The target was a DUF2187 domain-containing protein from Limosilactobacillus, possibly a single domain of it: MADFEIGDIVKGKKFGPLEHEFSGVVEKVYTNSIMVSIQDFDPSDKSGVNELNGRAVIRQKEAKMVKAVPREEKKDDEETAEDAKSSKKS

The starting binder was an antibody Fv: VH: EVQLVQSGAEVKKPGASVKVSCKASGYTFTNYFMYWVRQAPGQGLEWIGEIYPGLGVTNFNEKFKSRATLTVDTSTSTAYLELSSLRSEDTAVYYCARMGLEDYWGQGTLVTVSS VL: DIQMTQSPSSLSASVGDRVTITCKASQNVTYFLAWFQQKPGKAPKGLIYSASRLHSGVPSRFSGSGSGTDFTLTISSLQPEDFATYYCQQYTPGSLTFGQGTKVEIK

Here is the predicted structure of the unmutated complex.
Amino acid sequence: MADFEIGDIVKGKKFGPLEHEFSGVVEKVYTNSIMVSIQDFDPSDKSGVNELNGRAVIRQKEAKMVKAVPREEKKDDEETAEDAKSSKKS
Amino acid sequence: EVQLVQSGAEVKKPGASVKVSCKASGYTFTNYFMYWVRQAPGQGLEWIGEIYPGLGVTNFNEKFKSRATLTVDTSTSTAYLELSSLRSEDTAVYYCARMGLEDYWGQGTLVTVSS
Amino acid sequence: DIQMTQSPSSLSASVGDRVTITCKASQNVTYFLAWFQQKPGKAPKGLIYSASRLHSGVPSRFSGSGSGTDFTLTISSLQPEDFATYYCQQYTPGSLTFGQGTKVEIK
Repeated sequence: MADFEIGDIVKGKKFGPLEHEFSGVVEKVYTNSIMVSIQDFDPSDKSGVNELNGRAVIRQKEAKMVKAVPREEKKDDEETAEDAKSSKKS
Repeated sequence: EVQLVQSGAEVKKPGASVKVSCKASGYTFTNYFMYWVRQAPGQGLEWIGEIYPGLGVTNFNEKFKSRATLTVDTSTSTAYLELSSLRSEDTAVYYCARMGLEDYWGQGTLVTVSS
Repeated sequence: DIQMTQSPSSLSASVGDRVTITCKASQNVTYFLAWFQQKPGKAPKGLIYSASRLHSGVPSRFSGSGSGTDFTLTISSLQPEDFATYYCQQYTPGSLTFGQGTKVEIK
């Protein structure tokens, strides 16, 4: 079971206007999703990547680990996942 | 042609909530982030947050995180911003926007908070 | 949070002047930097994205430069329609911050 952390390099399949696989760096981790800064992508997706401002959100089940950053015993949850959390009281 | 059409102006009392709608047309609503930005009279632009409608994932400016809620209705291609516990300093024009290679902005919704 | 500081806050210029506006980020934002123009009563209009790329339909007198933390918007020869407020914006993944704005006024 893959646990994703900020800094991990992952691959994702299609996202939004993108037609091809891409890879990038995990920037935020949510309960069931990750936000990825897109680094490598098919040249035909260049306009789509620009329309996404260089980022994608993908389900963790659909992401593939390419290179994990070292894991530390002291866990640091730098960002909360908004898509999987219960509604917050305001 | 991409269009973002927002709901009309609102007048609210302090402590109330407001919900602004933004109906999108001319593109695949679930494929792109929607941003919410506000501008108080005579002031600069201030990001409230963003939502990816395809997965419902949100990111917020920390200033608003406790009071702002972003939602979408994908069947009507409509995004919503709800801001609770309103104060007079929340008086502003609220914009929805799709920003990227091309920028598209709603016409703005004036929310006035006064006692 | 990433802070964006514009300089100057306002300036007065004449038609034909070369105008420079700077924007400084508190952290490295690489090329995730945009510039917007706003006229009173209107929604902002995007000018530059990715630090230096012009949006479609934007006159070539506008140019952007810089990367990392220091960015510049240049108007090579100011036109009457360029009197407006200009904002820089960082948009690194999951984060977005506008500068405080620079008002360009007629001298």

The site spanned a strand surface around Arg55 and Val57, a helical stretch carrying Ser47, Asn50 and Glu51, and loop residues including Phe15, Pro17, Tyr30 and Asn53. Binder residues are marked heavy or light, and unmarked residues are the target's. Numbering runs sequentially along each chain, not by an antibody scheme. All structures and changes in binding described here were predicted by computation, and none was measured.

Step 1 combined heavy L55F/M99L. Heavy Leu55 in CDR-H2 had rested against Val57, Ile58 and Arg59, while heavy Met99 in CDR-H3 made a backbone hydrogen bond to Asn53. The pair was predicted to be severely damaging relative to the start. No reliable pose emerged, so the contacts could not explain why.

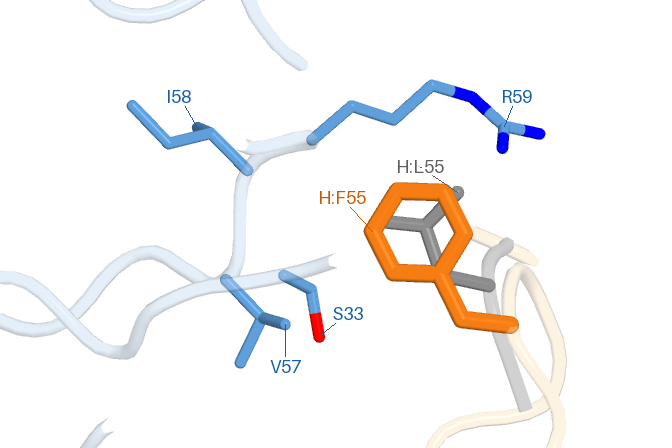
Heavy L55F near Ser33, Val57, Ile58 and Arg59, with the old side chain gray, the new one orange and target residues blue. These views use one predicted model apiece and draw its polar contacts as dashes; only those that persist from model to model count as bonds in the text.

Step 2 tried heavy L55F/L101E. Heavy Leu101 in CDR-H3 had lain against Ser47, Asn50 and Glu51, with backbone hydrogen bonds to the latter two. This variant outperformed the start in silico and became the current lead. Heavy Phe55 kept the leucine's partners, and heavy Glu101 added a hydrogen bond to Ser47. A polar side chain may suit this polar helix despite the nearby charge of Glu51, although neither mutation was tested alone.

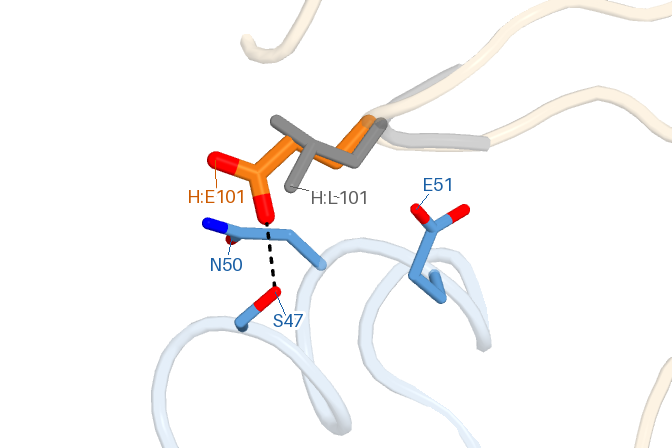
Heavy L101E beside Ser47, Asn50 and Glu51.

Step 3 introduced heavy F33D/Y52M and light Y91Q. Heavy Phe33 in CDR-H1 had covered Arg55 and Val57, heavy Tyr52 met Phe15, and light Tyr91 met Asn53. The variant greatly underperformed the current lead in silico and could not be placed confidently. Removing three rings probably cost too much packing surface.

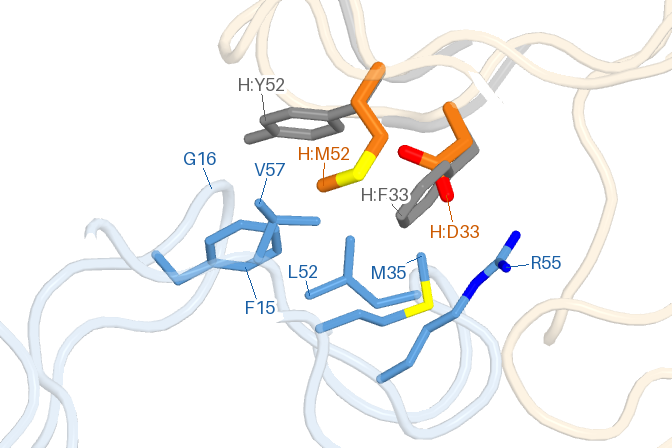
Heavy F33D/Y52M laid onto the earlier pose, near Phe15, Arg55 and Val57.

Step 4 used heavy F33E/E101L and light Y91V, changing the residues facing Arg55 and Val57, the helix, and Asn53, respectively. The set was predicted to be highly damaging and gave no dependable pose. An acid near Arg55 might seem complementary, but it probably cannot cover Val57 as a ring does.

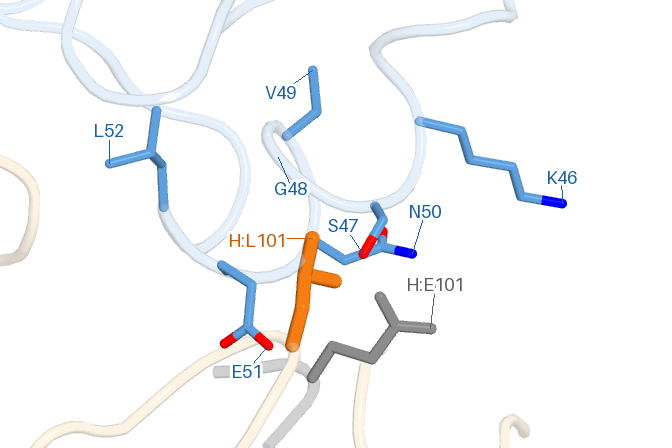
Heavy E101L laid onto the earlier pose, along Lys46 to Leu52.

Step 5 made heavy Y32T/M99P. Heavy Tyr32 in CDR-H1 had leaned on Pro17 and Glu51, and heavy Met99 supplied the backbone bond to Asn53. In silico, the result underperformed by a wide margin. Heavy Thr32 only grazed Glu51, heavy Pro99 touched Asn53 without the bond, and heavy Glu101 lost its hold on Glu51. Threonine's short reach and proline's missing amide hydrogen were both plausible causes.

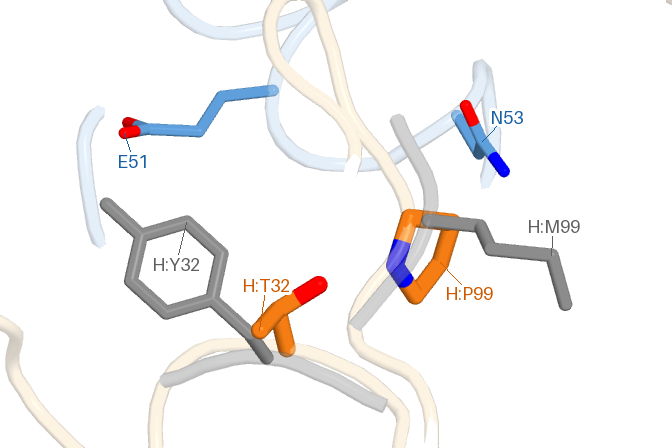
Heavy Y32T/M99P near Glu51 and Asn53, with the old binder laid onto the new pose.

Step 6, heavy Y32M/Y52H, replaced one tyrosine contacting Pro17 and Glu51 and another contacting Phe15. It was predicted to be strongly damaging. Both new side chains merely brushed those partners, the pose shifted, and heavy Glu101 lost its backbone bond to Glu51. The tyrosines may have helped seat the whole binder.

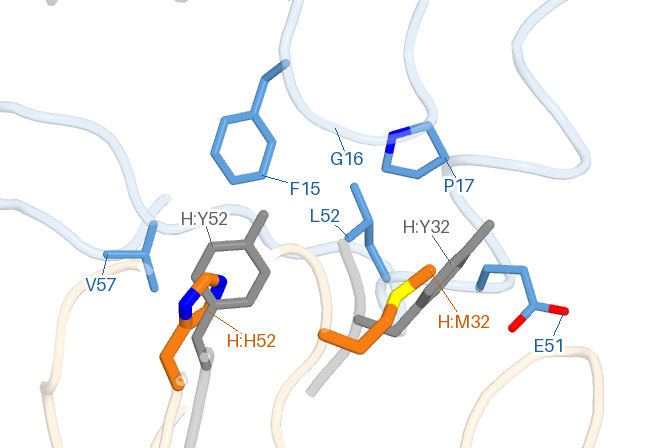
Heavy Y32M/Y52H among Phe15, Pro17, Glu51 and Leu52.

Step 7 joined heavy Y32R/F33W to light G94Y. The heavy rings had contacted Pro17, Glu51, Arg55 and Val57, while light Gly94 in CDR-L3 skimmed Met35 and Arg55. The combination badly underperformed in silico. No trustworthy pose was found, and crowding by the larger side chains was only one possible explanation.

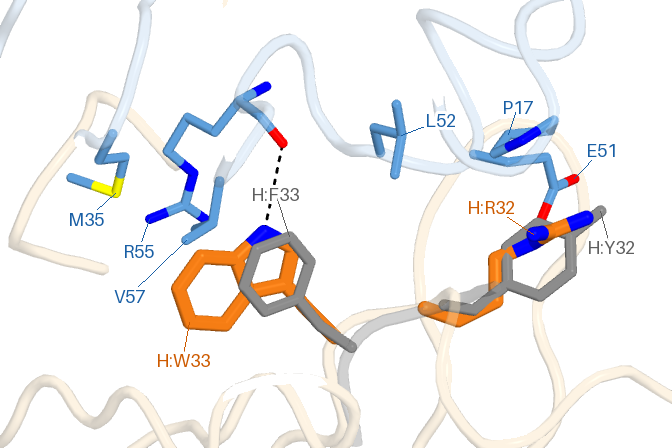
Heavy Y32R/F33W near Pro17, Glu51, Arg55 and Val57.

Step 8 brought in heavy M99L/E102D and light V29I. Heavy Met99 had bonded to Asn53, heavy Glu102 lay against Glu51 with a backbone hydrogen bond, and light Val29 had no lasting target contact. The set was predicted to be advantageous, and all three mutations entered the current lead. Both backbone bonds survived. Heavy Asp102 stayed near Glu51 but no longer pressed against it, perhaps easing repulsion, while light Pro93 lost contact with Glu27. The lead now contained both mutations from step 1, and the contacts did not explain the different outcome.

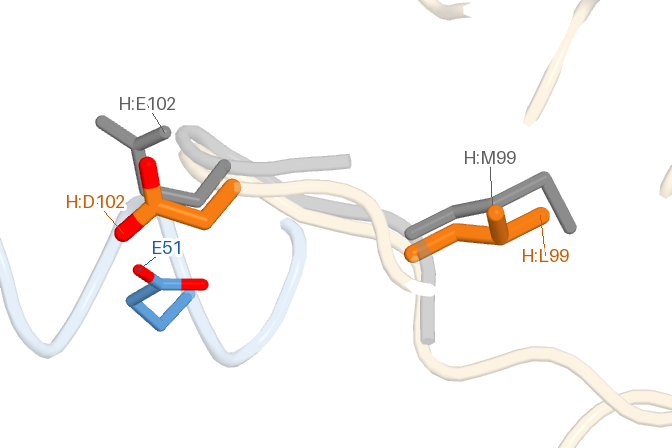
Heavy M99L/E102D with Glu51.

Step 9 tested heavy F33T/T58I, replacing the ring over Arg55 and Val57 and a threonine that scarcely reached Tyr30. This was predicted to be very damaging, with no settled pose. Loss of the ring again seemed the likelier cause, though it was not isolated.

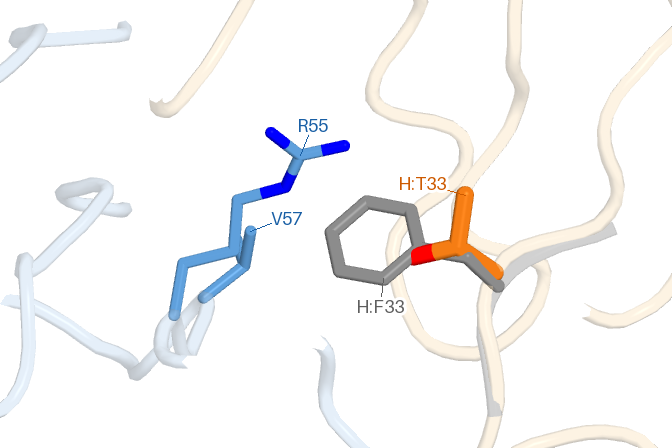
Heavy F33T beside Arg55 and Val57.

Step 10 made heavy E50D/E101H. Heavy Glu50 in CDR-H2 had formed a salt bridge with Arg55, and heavy Glu101 hydrogen-bonded to Ser47 and Asn50. The pair was predicted to be tolerated, about level with the current lead, and was not kept. Heavy Asp50 preserved the bridge, while heavy His101 made backbone bonds to Asn50 and Glu51 but lost Ser47. Tyr30 exchanged its bond with heavy Asn59 for a backbone bond with heavy Thr58. Gains and losses may have cancelled.

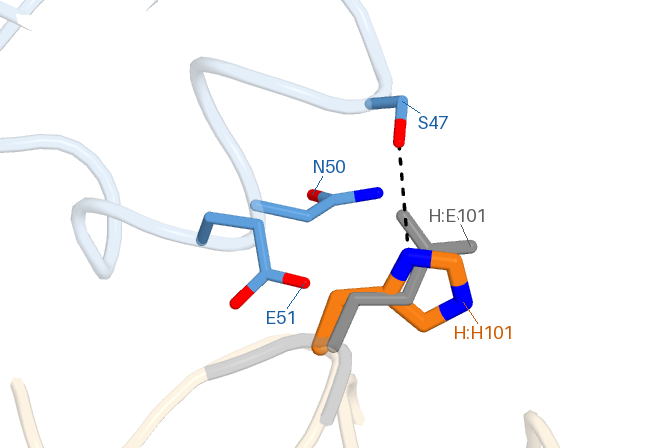
Heavy E101H near Ser47, Asn50 and Glu51, with the old binder laid onto the new pose.

Step 11 combined heavy Y52S/E101Y with light R53K. Heavy Tyr52 had touched Phe15 and Val57, heavy Glu101 held the helix, and light Arg53 sat near Lys46. The variant underperformed sharply in silico, and its placement was uncertain. Serine probably gave up hydrophobic contact, while lysine retained the positive charge.

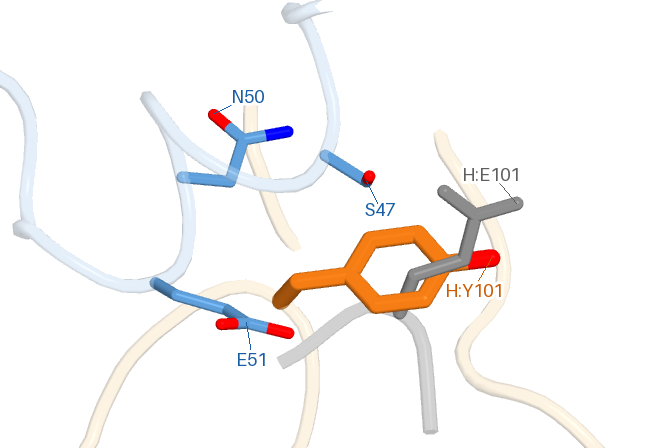
Heavy E101Y beside Ser47, Asn50 and Glu51.

Step 12 paired heavy N59R with light Y49D. Heavy Asn59 had hydrogen-bonded to Lys28 and Tyr30, and light Tyr49, a framework residue, rested on Asn50. The pair was predicted to be severely damaging and yielded no credible pose. Arginine may have repelled Lys28, and aspartate may have left Asn50 uncovered.

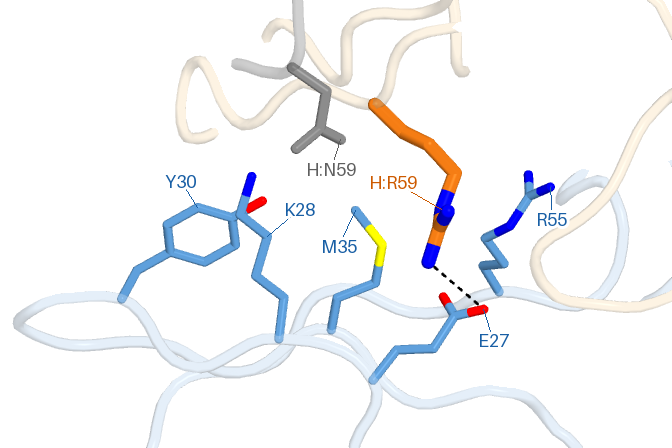
Heavy N59R near Glu27, Lys28 and Tyr30.

Step 13 used heavy L99N and light Y49N, at the backbone bond to Asn53 and the ring against Asn50. It underperformed in silico, plainly but less drastically than step 12. Both asparagines made only glancing contacts, heavy Tyr35 lost its hydrogen bonds to Asn53 and Arg55, and heavy Glu101 traded its backbone bond to Glu51 for one to Asn50. New packing on Met35 and Ser33 apparently could not repay the disrupted network.

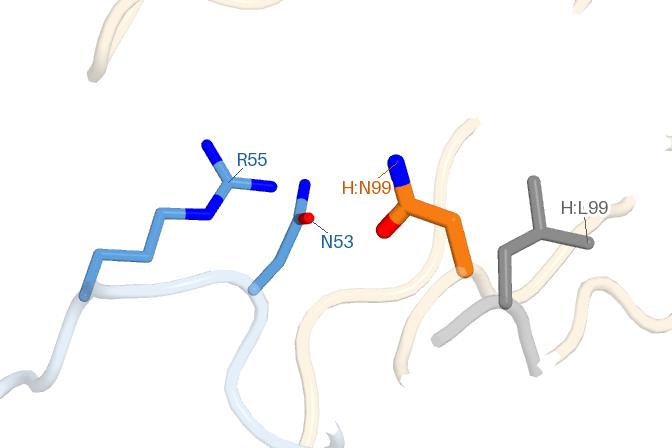
Heavy L99N beside Asn53 and Arg55.

Step 14, heavy F33L/L99F, exchanged the side chains facing Arg55 and Val57 at one position and Asn53 at the other. The swap was predicted to be highly damaging, leaving no convincing pose. Both positions stayed hydrophobic, which suggested that shape mattered too.

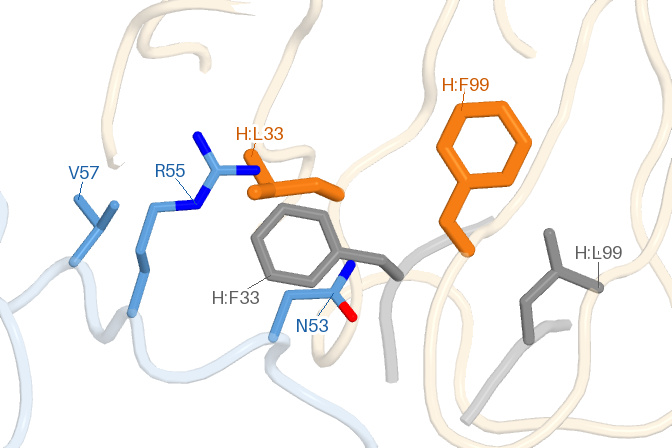
Heavy F33L/L99F near Asn53, Arg55 and Val57.

Step 15 applied heavy F33K and light Y49F to the ring over Arg55 and Val57 and the ring on Asn50. In silico the variant greatly underperformed, and its binding mode was unresolved. A lysine beside Arg55 seemed more suspect than the lost hydroxyl, though their effects were not separated.

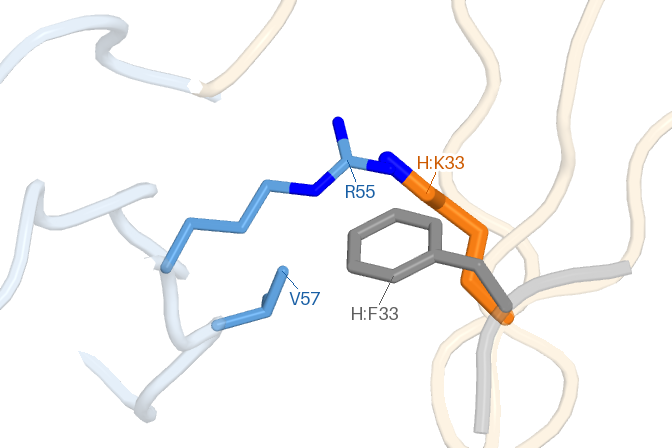
Heavy F33K laid onto the earlier pose, beside Arg55 and Val57.

Step 16 made light R53N/G94N. Light Arg53 in CDR-L2 had sat near the like-charged Lys46, and light Gly94 only skirted Lys28, Met35 and Arg55. The variant outperformed the current lead in silico and replaced it. Light Asn53 made no persistent contact, while light Asn94 lay against Glu27 and hydrogen-bonded to its backbone. Light Pro93 regained Glu27 and exchanged packing on Arg55 for a backbone bond, and heavy Glu101 recovered its backbone bond to Asn50. Relieved repulsion, the new polar anchor or both could account for the gain.

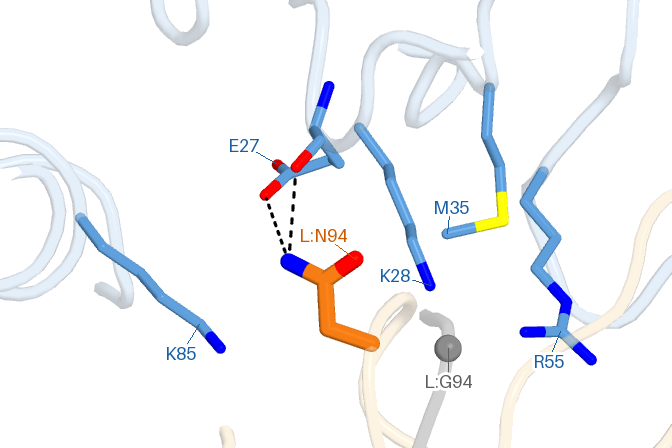
Light G94N among Glu27, Lys28, Met35 and Arg55.

Step 17 combined heavy E101F/D102E with light N94G, altering the residues bonded to the helix and to Glu27. It was predicted to be strongly damaging, and no reliable pose remained. Phenylalanine and glycine cannot supply the side-chain bonds to Ser47 and Glu27, which may have contributed.

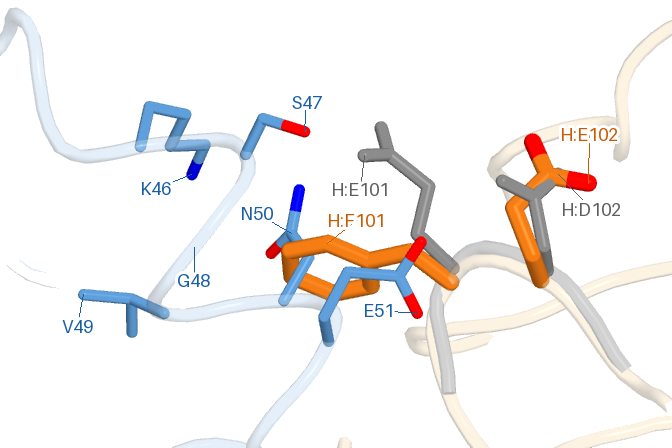
Heavy E101F/D102E laid onto the earlier pose, along Lys46 to Glu51.

The best design came from step 16 and far outperformed the start in silico, with a confidently modelled interface. It carried heavy L55F/M99L/L101E/E102D and light V29I/R53N/G94N: VH: EVQLVQSGAEVKKPGASVKVSCKASGYTFTNYFMYWVRQAPGQGLEWIGEIYPGFGVTNFNEKFKSRATLTVDTSTSTAYLELSSLRSEDTAVYYCARLGEDDYWGQGTLVTVSS VL: DIQMTQSPSSLSASVGDRVTITCKASQNITYFLAWFQQKPGKAPKGLIYSASNLHSGVPSRFSGSGSGTDFTLTISSLQPEDFATYYCQQYTPNSLTFGQGTKVEIK

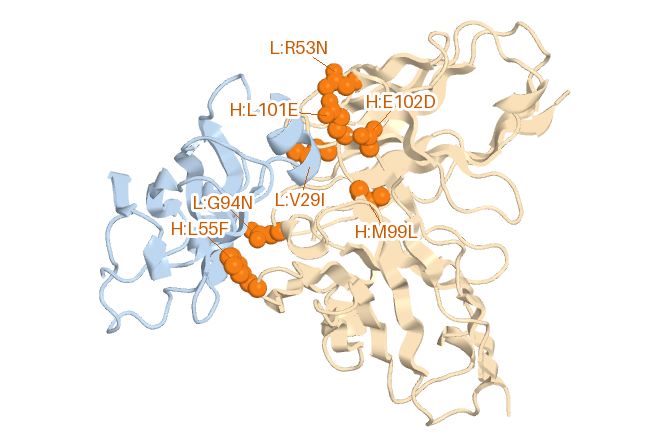
The final complex, with the target pale blue, the binder pale orange and side chains that differ from the start as orange spheres.

On the strand surface, the predictions favored heavy Phe33 over Arg55 and Val57, with heavy Tyr52, heavy Phe55 and heavy Val57 adding hydrophobic cover. Polar anchors surrounded that patch: an acid at heavy 50 for Arg55, heavy Tyr35 for Asn53 and Arg55, heavy Asn59 for Lys28 and Tyr30, and light Asn94 for Glu27.

Around the helix, they favored rings at heavy 32, light 49 and light 91, a salt bridge from heavy Arg98 to Glu51, and CDR-H3 backbone bonds to Asn50, Glu51 and Asn53. Those bonds were supported by leucine or methionine at heavy 99, glutamate or histidine at heavy 101, and aspartate at heavy 102. A neutral residue at light 53 avoided a like charge near Lys46.

The predictions argued against stripping interface aromatics, placing positive charge beside Lys28 or Arg55, and putting proline, asparagine or phenylalanine at heavy 99. Every variant that replaced heavy Phe33 fared far worse. Because mutations always came in groups, each single-position preference remained an inference.